Engineer: The target is a bacterial hotdog fold thioesterase: MVQTIGIEYTAIGDDYLTAIMPVDRRTKQPAGLLHGGASVALAETLGSVASYLCVDAQQYDCVGLEINASHLRAVREGTVRGTARPIKLGKRMHVWEIKISDDRQRLVCVSRLTVAVVPKNNHNT

The starting binder is an 81-residue minibinder: MSEEERELREVERWYERIKRLMDIIEERFGVRFDEIEVRMYELALRSYREEPSRLARQLLKQGVQELVDLLDELERRRRRQ

Structure prediction before any mutation:
Amino acid sequence: MVQTIGIEYTAIGDDYLTAIMPVDRRTKQPAGLLHGGASVALAETLGSVASYLCVDAQQYDCVGLEINASHLRAVREGTVRGTARPIKLGKRMHVWEIKISDDRQRLVCVSRLTVAVVPKNNHNT
Amino acid sequence: MSEEERELREVERWYERIKRLMDIIEERFGVRFDEIEVRMYELALRSYREEPSRLARQLLKQGVQELVDLLDELERRRRRQ
């Protein structure tokens, strides 16, 4: 999905992850606007990858539990930029806020992703 | 050498090893890596050089381990067949 809709990472910081996504044939709904589902896909990708980077992947899996989104502005062309920042980085649960903006830095979508951090079962091999 | 300099050299060695492992895996097993993943490793090193960060470091550290594990798995499969 990430490659299919053109997501490209642009910044990796101490606890945040930023990516862009084009507004084109791959991400538009029939009426010619950025599909809300594409915005949600960007948000979930950012938060999920950020969670994965915050744990020891040898010992833990990250499992998405819930995502919500408020779509605040229509986008017809150009690029959107999303950044995931933590609301909570607990031992067993991460909560991310993802803000997606257009190329004029206006807010397009605000999302919250909840990720469960669960131990891997197979430490014997 | 400062701790910051030691850490940067370690991160740079991880990135170079990632590149070498990807080349080996592609050449020996015909695997093609996602361009997004390749560019993400490049971004992590570049970002770390500009300002050291936990996520960029972790991405490269885990990337090495994941590619080592992939190479080991591919070699095991070839021996079984």

Where do they meet?

Analyst: The binder's second helix lies along the target strand from Glu8 to Ile12. Its third helix faces the target loop from Gly13 to Tyr16, the helix bearing Tyr52 and Leu53, and the loop after it. All structures and changes in binding here are computed, not measured. Each design is compared with the template, the best design so far.

Engineer: Does Ala56Leu reduce the binder's predicted affinity?

Analyst: Yes, sharply. Binder Ala56, in the third helix, just grazes target Ile12 and Gly13. With leucine no reliable complex emerges, probably because the gap is too narrow.

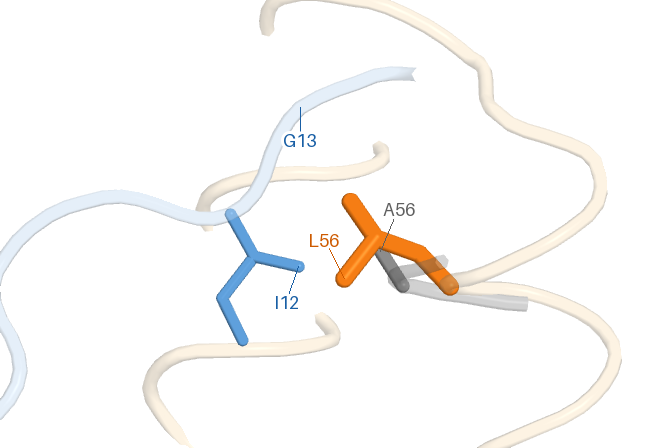
Ala56Leu by target Ile12 and Gly13, with the old side chain gray, the new one orange and target residues blue. Dashes in these pictures mark polar contacts in a single prediction; the description keeps to bonds found in a majority of the models.

Engineer: Could Arg39His + Met40Lys + Leu55Arg cost the binder some grip?

Analyst: Yes, the predicted grip loosens greatly, and the binder's placement becomes uncertain. In the template's second helix, Arg39 brushes target Glu8, and Met40 touches target Tyr9, Ile12 and Leu17. Binder Leu55, in the third, nestles between the target's Gly13 loop and Leu53. Charges at these two greasy spots plausibly hurt, though no substitution is isolated.

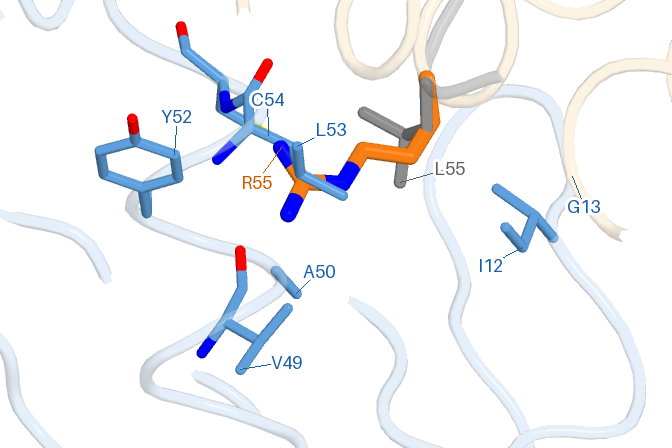
Leu55Arg amid target Ile12, Gly13, Val49 and Leu53.

Engineer: Does Asp34Tyr + Ala44Pro + Gln62Tyr make the association less stable?

Analyst: Yes, far less in the prediction, with no dependable pose. The template's loop residue Asp34 touches target Gln3, its Ala44 skims target Ile12, and its third-helix Gln62 hydrogen-bonds to the backbone of target Ala57. Any of these changes could be responsible.

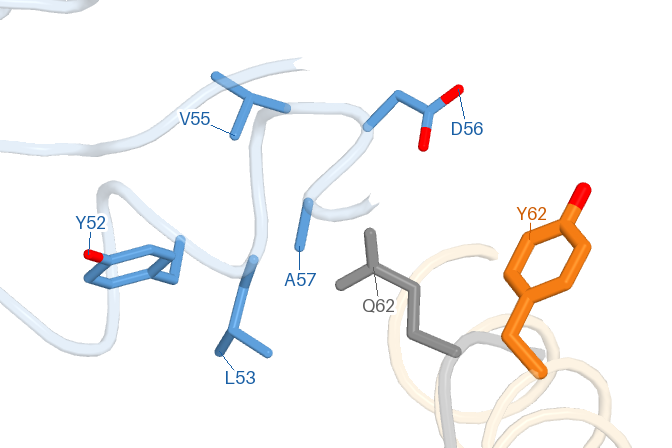
Gln62Tyr near target Tyr52, Leu53 and Ala57.

Engineer: Would Arg54Leu tighten or loosen the grip?

Analyst: It is predicted to loosen it severely, leaving no credible complex. Binder Arg54, at the start of the third helix, hydrogen-bonds through its backbone to target Asp14. Leucine has that backbone too, so the loss may reflect removing a positive charge near target Asp14 and Asp15.

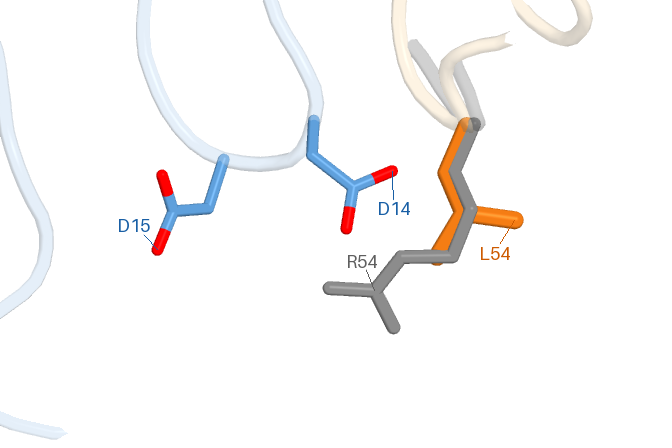
Arg54Leu beside target Asp14 and Asp15.

Engineer: How does Gln62Leu alter the interaction?

Analyst: The modelled interaction is greatly diminished. Leucine touches target Ala57 but cannot hydrogen-bond to its backbone. Farther off, binder Ile36 loses target Val2 and Tyr9, and binder Met40 loses target Ile12. A polar side chain may suit this exposed backbone better, though that hardly explains so large a drop.

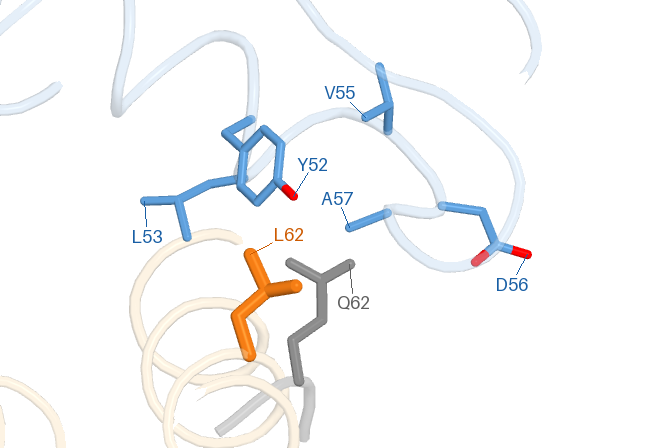
Gln62Leu near target Tyr52, Val55 and Ala57.

Engineer: Is Arg39Asn + Leu43Ile + Asp69Phe expected to reduce affinity?

Analyst: Yes, it reduces the predicted affinity. In the second helix, binder Leu43 spans target Tyr9 through Ile12, whereas isoleucine reaches only Thr10 and Ala11. The binder also loses faint contacts from position 39 to target Glu8 and from position 69, in the third helix, to target Gln58. Poorer strand coverage is a plausible cause, but it is not isolated.

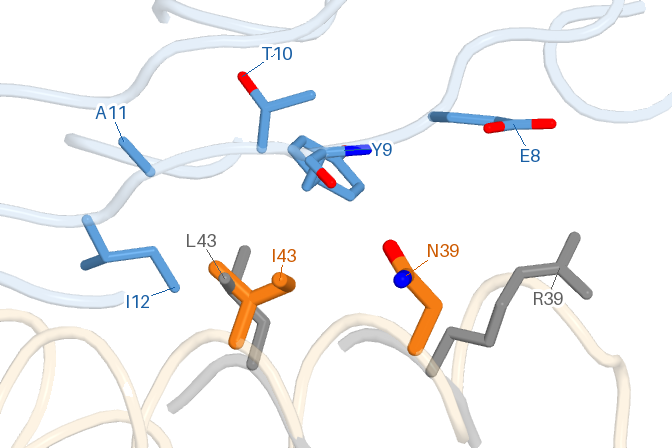
Leu43Ile and Arg39Asn along target Glu8 to Ile12.

Engineer: Might Ser47Arg cost some grip?

Analyst: Yes, much of the computed grip goes. Binder Ser47, in the second helix, lightly touches target Ile12. With arginine the binder finds no settled position, suggesting too little room for a long, charged side chain.

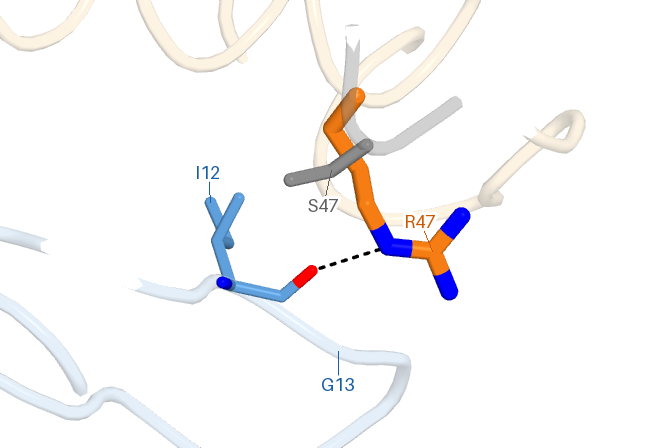
Ser47Arg beside target Ile12 and Gly13.

Engineer: Does Ala44Pro alone destabilize the association?

Analyst: Yes, heavily in the model, and no trustworthy pose remains. Binder Ala44 has only a glancing contact with target Ile12, but proline lacks the amide hydrogen a helix needs and probably distorts the second helix. This substitution could by itself account for the earlier design containing it.

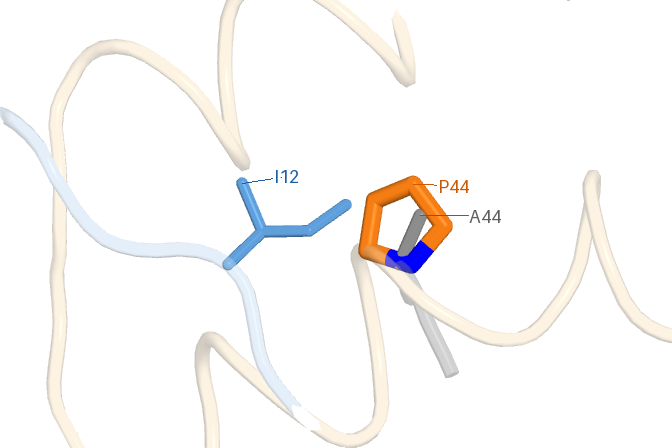
Ala44Pro next to target Ile12.

Engineer: Would Leu55Lys make the grip tighter or looser?

Analyst: Much looser, by prediction. Binder Leu55 fits against target Gly13 through Tyr16 and Leu53, while lysine yields no convincing complex. Despite the nearby aspartates, this pocket appears to favor a nonpolar occupant.

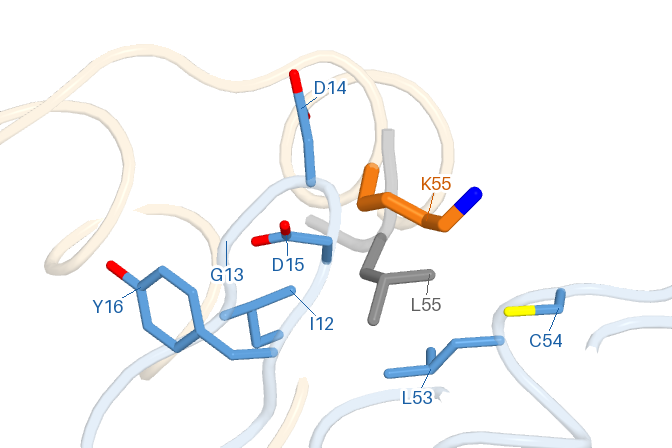
Leu55Lys between the target's Gly13 loop, Leu53 and Cys54.

Engineer: What does Glu66Asn do to the interaction?

Analyst: The predicted interaction is essentially unaltered, so the template stays. Binder Glu66, in the third helix, hydrogen-bonds to target Tyr52, whereas asparagine only brushes target Tyr52 and Gln58. Binder Gln62 also loses its hydrogen bond, while binder Ser53 gains one to the backbone of target Ile12. The bond to Tyr52 seems dispensable.

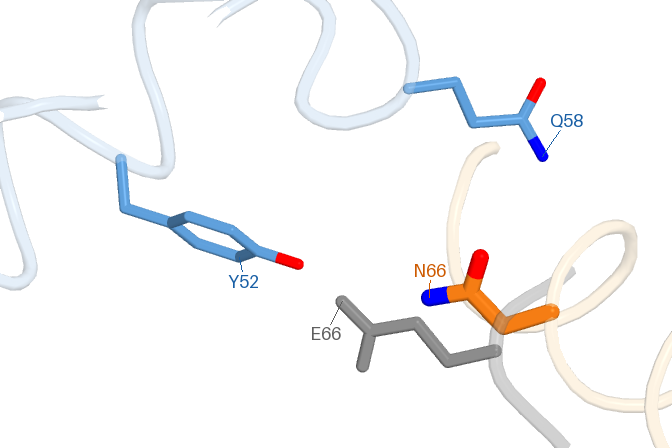
Glu66Asn near target Tyr52 and Gln58.

Engineer: Does Leu55Phe lower the affinity?

Analyst: No, it raises the predicted affinity, and this design becomes the template. The ring keeps leucine's contacts and also reaches target Ala50, Cys54 and Trp96, apparently filling the pocket more fully. Its backbone hydrogen-bonds to that of target Gly13. Binder Ser47 gains a hydrogen bond to the backbone of target Ile12, and binder Asp69 one to target Gln58, although binder Met40 slips off Ile12.

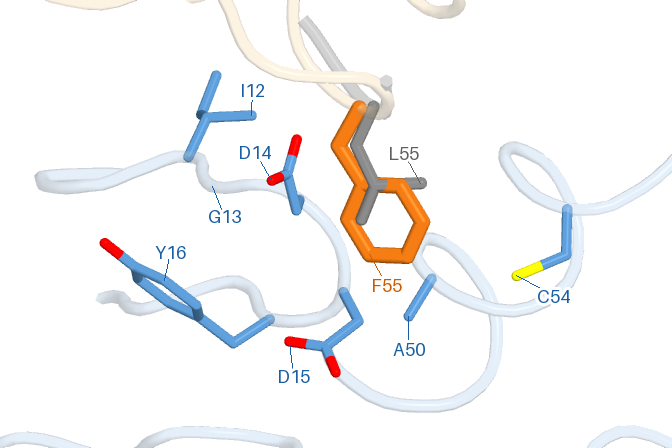
Leu55Phe among target Gly13, Tyr16, Ala50 and Cys54.

Engineer: Could Met40Ile + Phe55Ile + Gln62Trp weaken the grip?

Analyst: Yes, the modelled grip loosens drastically, with no reliable placement. In the template, Met40 touches target Tyr9, Phe55 fills the pocket, and Gln62 bonds to the backbone of target Tyr52 and Ala57. Isoleucine may fit the pocket poorly and tryptophan may crowd that backbone, but the effects cannot be separated.

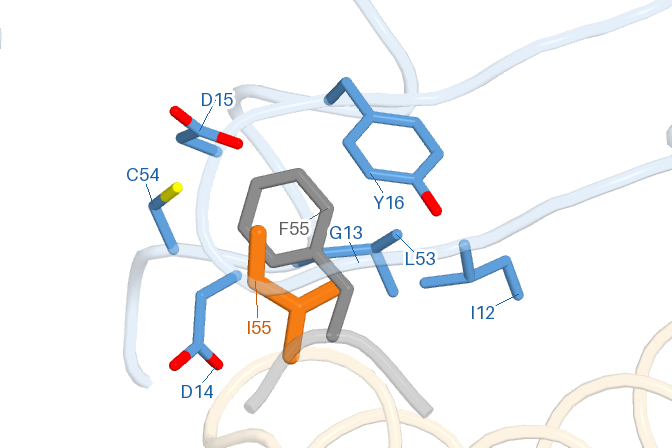
Phe55Ile by target Gly13, Tyr16, Leu53 and Cys54.

Engineer: Is the association less stable with Gln62Asn + Glu66Asp + Asp69Ser?

Analyst: No, predicted stability is about the same, and the template is kept. Binder Asn62 retains the bond to the backbone of target Tyr52 but not Ala57. Binder positions 66 and 69 lose their bonds to target Tyr52 and Gln58. This end of the third helix seems to tolerate shorter polar side chains.

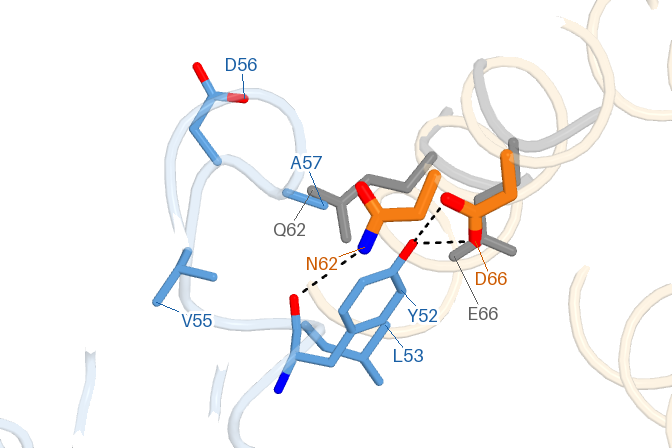
Gln62Asn and Glu66Asp near target Tyr52 and Ala57.

Engineer: Would Leu43Ile + Phe55Trp + Gln58Lys tighten the grip or loosen it?

Analyst: Loosen it greatly, according to the model, which gives no dependable complex. The design alters the binder's strand contact at 43, its pocket residue at 55, and its third-helix Gln58, which rests against target Leu53 and bonds to the backbone of target Val55. Tryptophan may be too large, but the other substitutions could contribute.

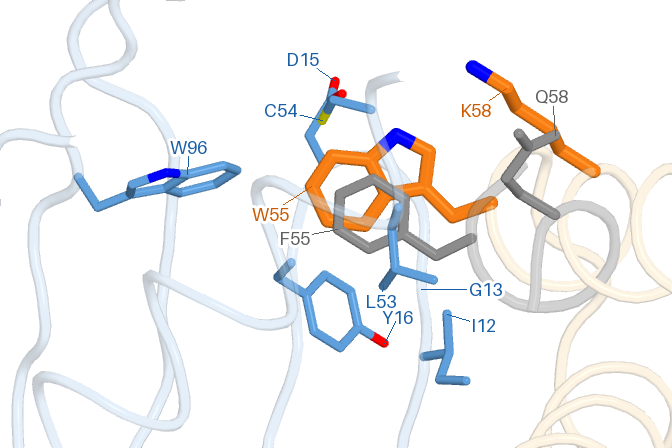
Phe55Trp and Gln58Lys near target Tyr16, Leu53 and Trp96.

Engineer: How does Met40Phe + Gln62Asn + Glu66Asp change the interaction?

Analyst: The computed interaction is enhanced, and all three substitutions enter the template. Where binder Met40 touches only target Tyr9, phenylalanine also reaches Ile12, Leu17 and Val49. Binder Asn62 leans on target Tyr52 without glutamine's backbone bonds, and binder Asp66 keeps a hydrogen bond to that tyrosine. Fuller coverage of the hydrophobic patch is the likeliest explanation, since the other two substitutions made little difference alongside Asp69Ser, but Met40Phe is never tested alone.

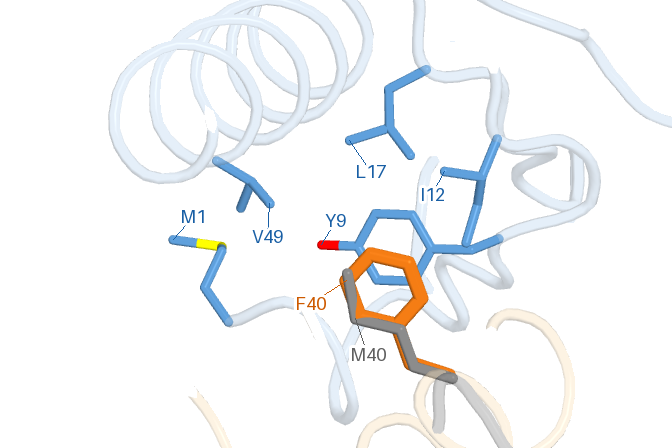
Met40Phe against target Tyr9, Ile12, Leu17 and Val49.

Engineer: Does Arg54Glu reduce affinity?

Analyst: Yes, the predicted affinity falls steeply. The backbone bond to target Asp14 survives, but arginine's packing against it goes, and binder Ile36, Arg39 and Ser47 lose contacts along the target strand. Glutamate probably repels the target's aspartates. Together with the leucine result, this suggests that positive charge matters here.

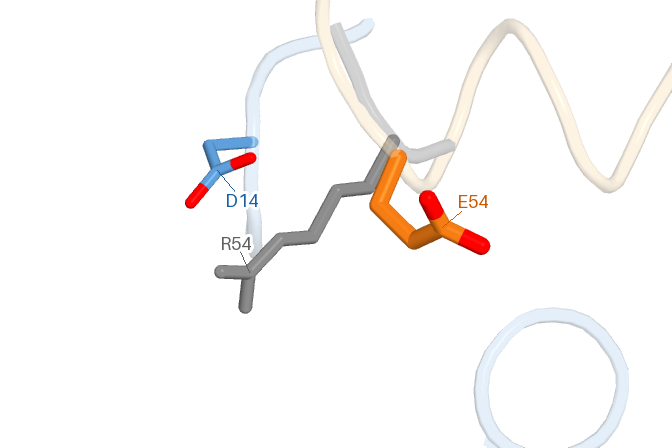
Arg54Glu beside target Asp14.

Engineer: Could Gln65Ser cost the binder some of its hold?

Analyst: No, the predicted hold tightens, making this the template. Serine, in the third helix, touches target Gln58 just as glutamine does. Nearby, binder Asn62 gains hydrogen bonds to the backbone of target Tyr52 and Val55, and binder Gln58 regains its bond to the Val55 backbone. The smaller side chain may let the helix settle closer.

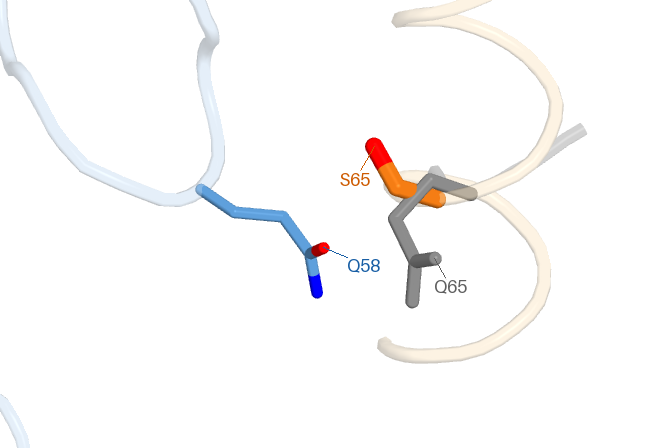
Gln65Ser next to target Gln58.

Engineer: Does Glu51Lys make the association less stable?

Analyst: No, computed stability is about the same, so the template stands. Binder position 51 lies in the loop between the second and third helices, and neither side chain keeps a lasting contact with the target, which probably explains the tolerance.

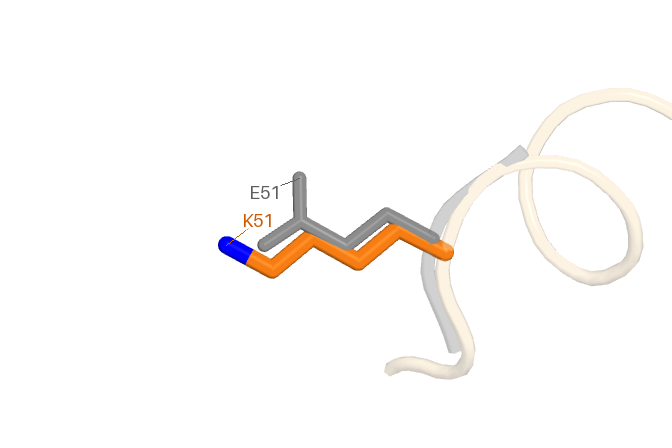
Glu51Lys, with no target residue close enough to draw.

Engineer: Which design is best overall?

Analyst: The one carrying Met40Phe + Leu55Phe + Gln62Asn + Gln65Ser + Glu66Asp, predicted to bind far better than the start, with a confidently modelled interface: MSEEERELREVERWYERIKRLMDIIEERFGVRFDEIEVRFYELALRSYREEPSRFARQLLKNGVSDLVDLLDELERRRRRQ

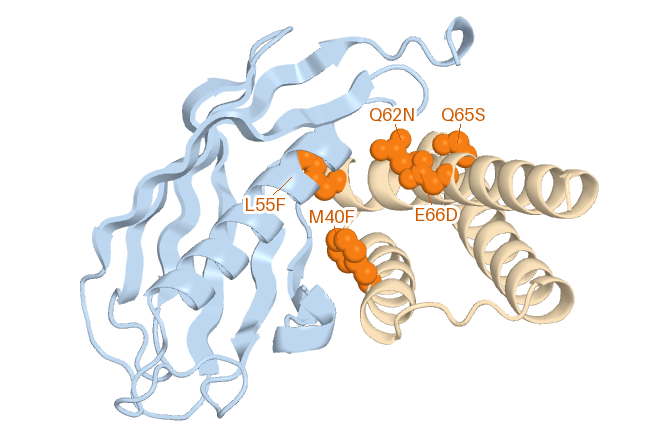
The final complex, with the target pale blue, the binder pale orange and the side chains that differ from the start as orange spheres.

Engineer: What does this target want from a binder?

Analyst: The predictions favor phenylalanine at binder position 55, in the pocket lined by target Tyr16, Leu53 and Trp96. With less certainty, they favor another at 40, over target Tyr9, Ile12, Leu17 and Val49, and leucine at 43 along the strand. They favor arginine at binder 54 beside target Asp14, a polar side chain at 62 for the target backbone from Tyr52 to Ala57, and a small serine at 65. Binder positions 51 and 66 appear forgiving.

They disfavor lysine in the pocket at 55, leucine or glutamate at 54, leucine at 62, proline in the helix at 44, and bulky replacements for binder Ser47 and Ala56, where the fit against target Ile12 seems to leave little room.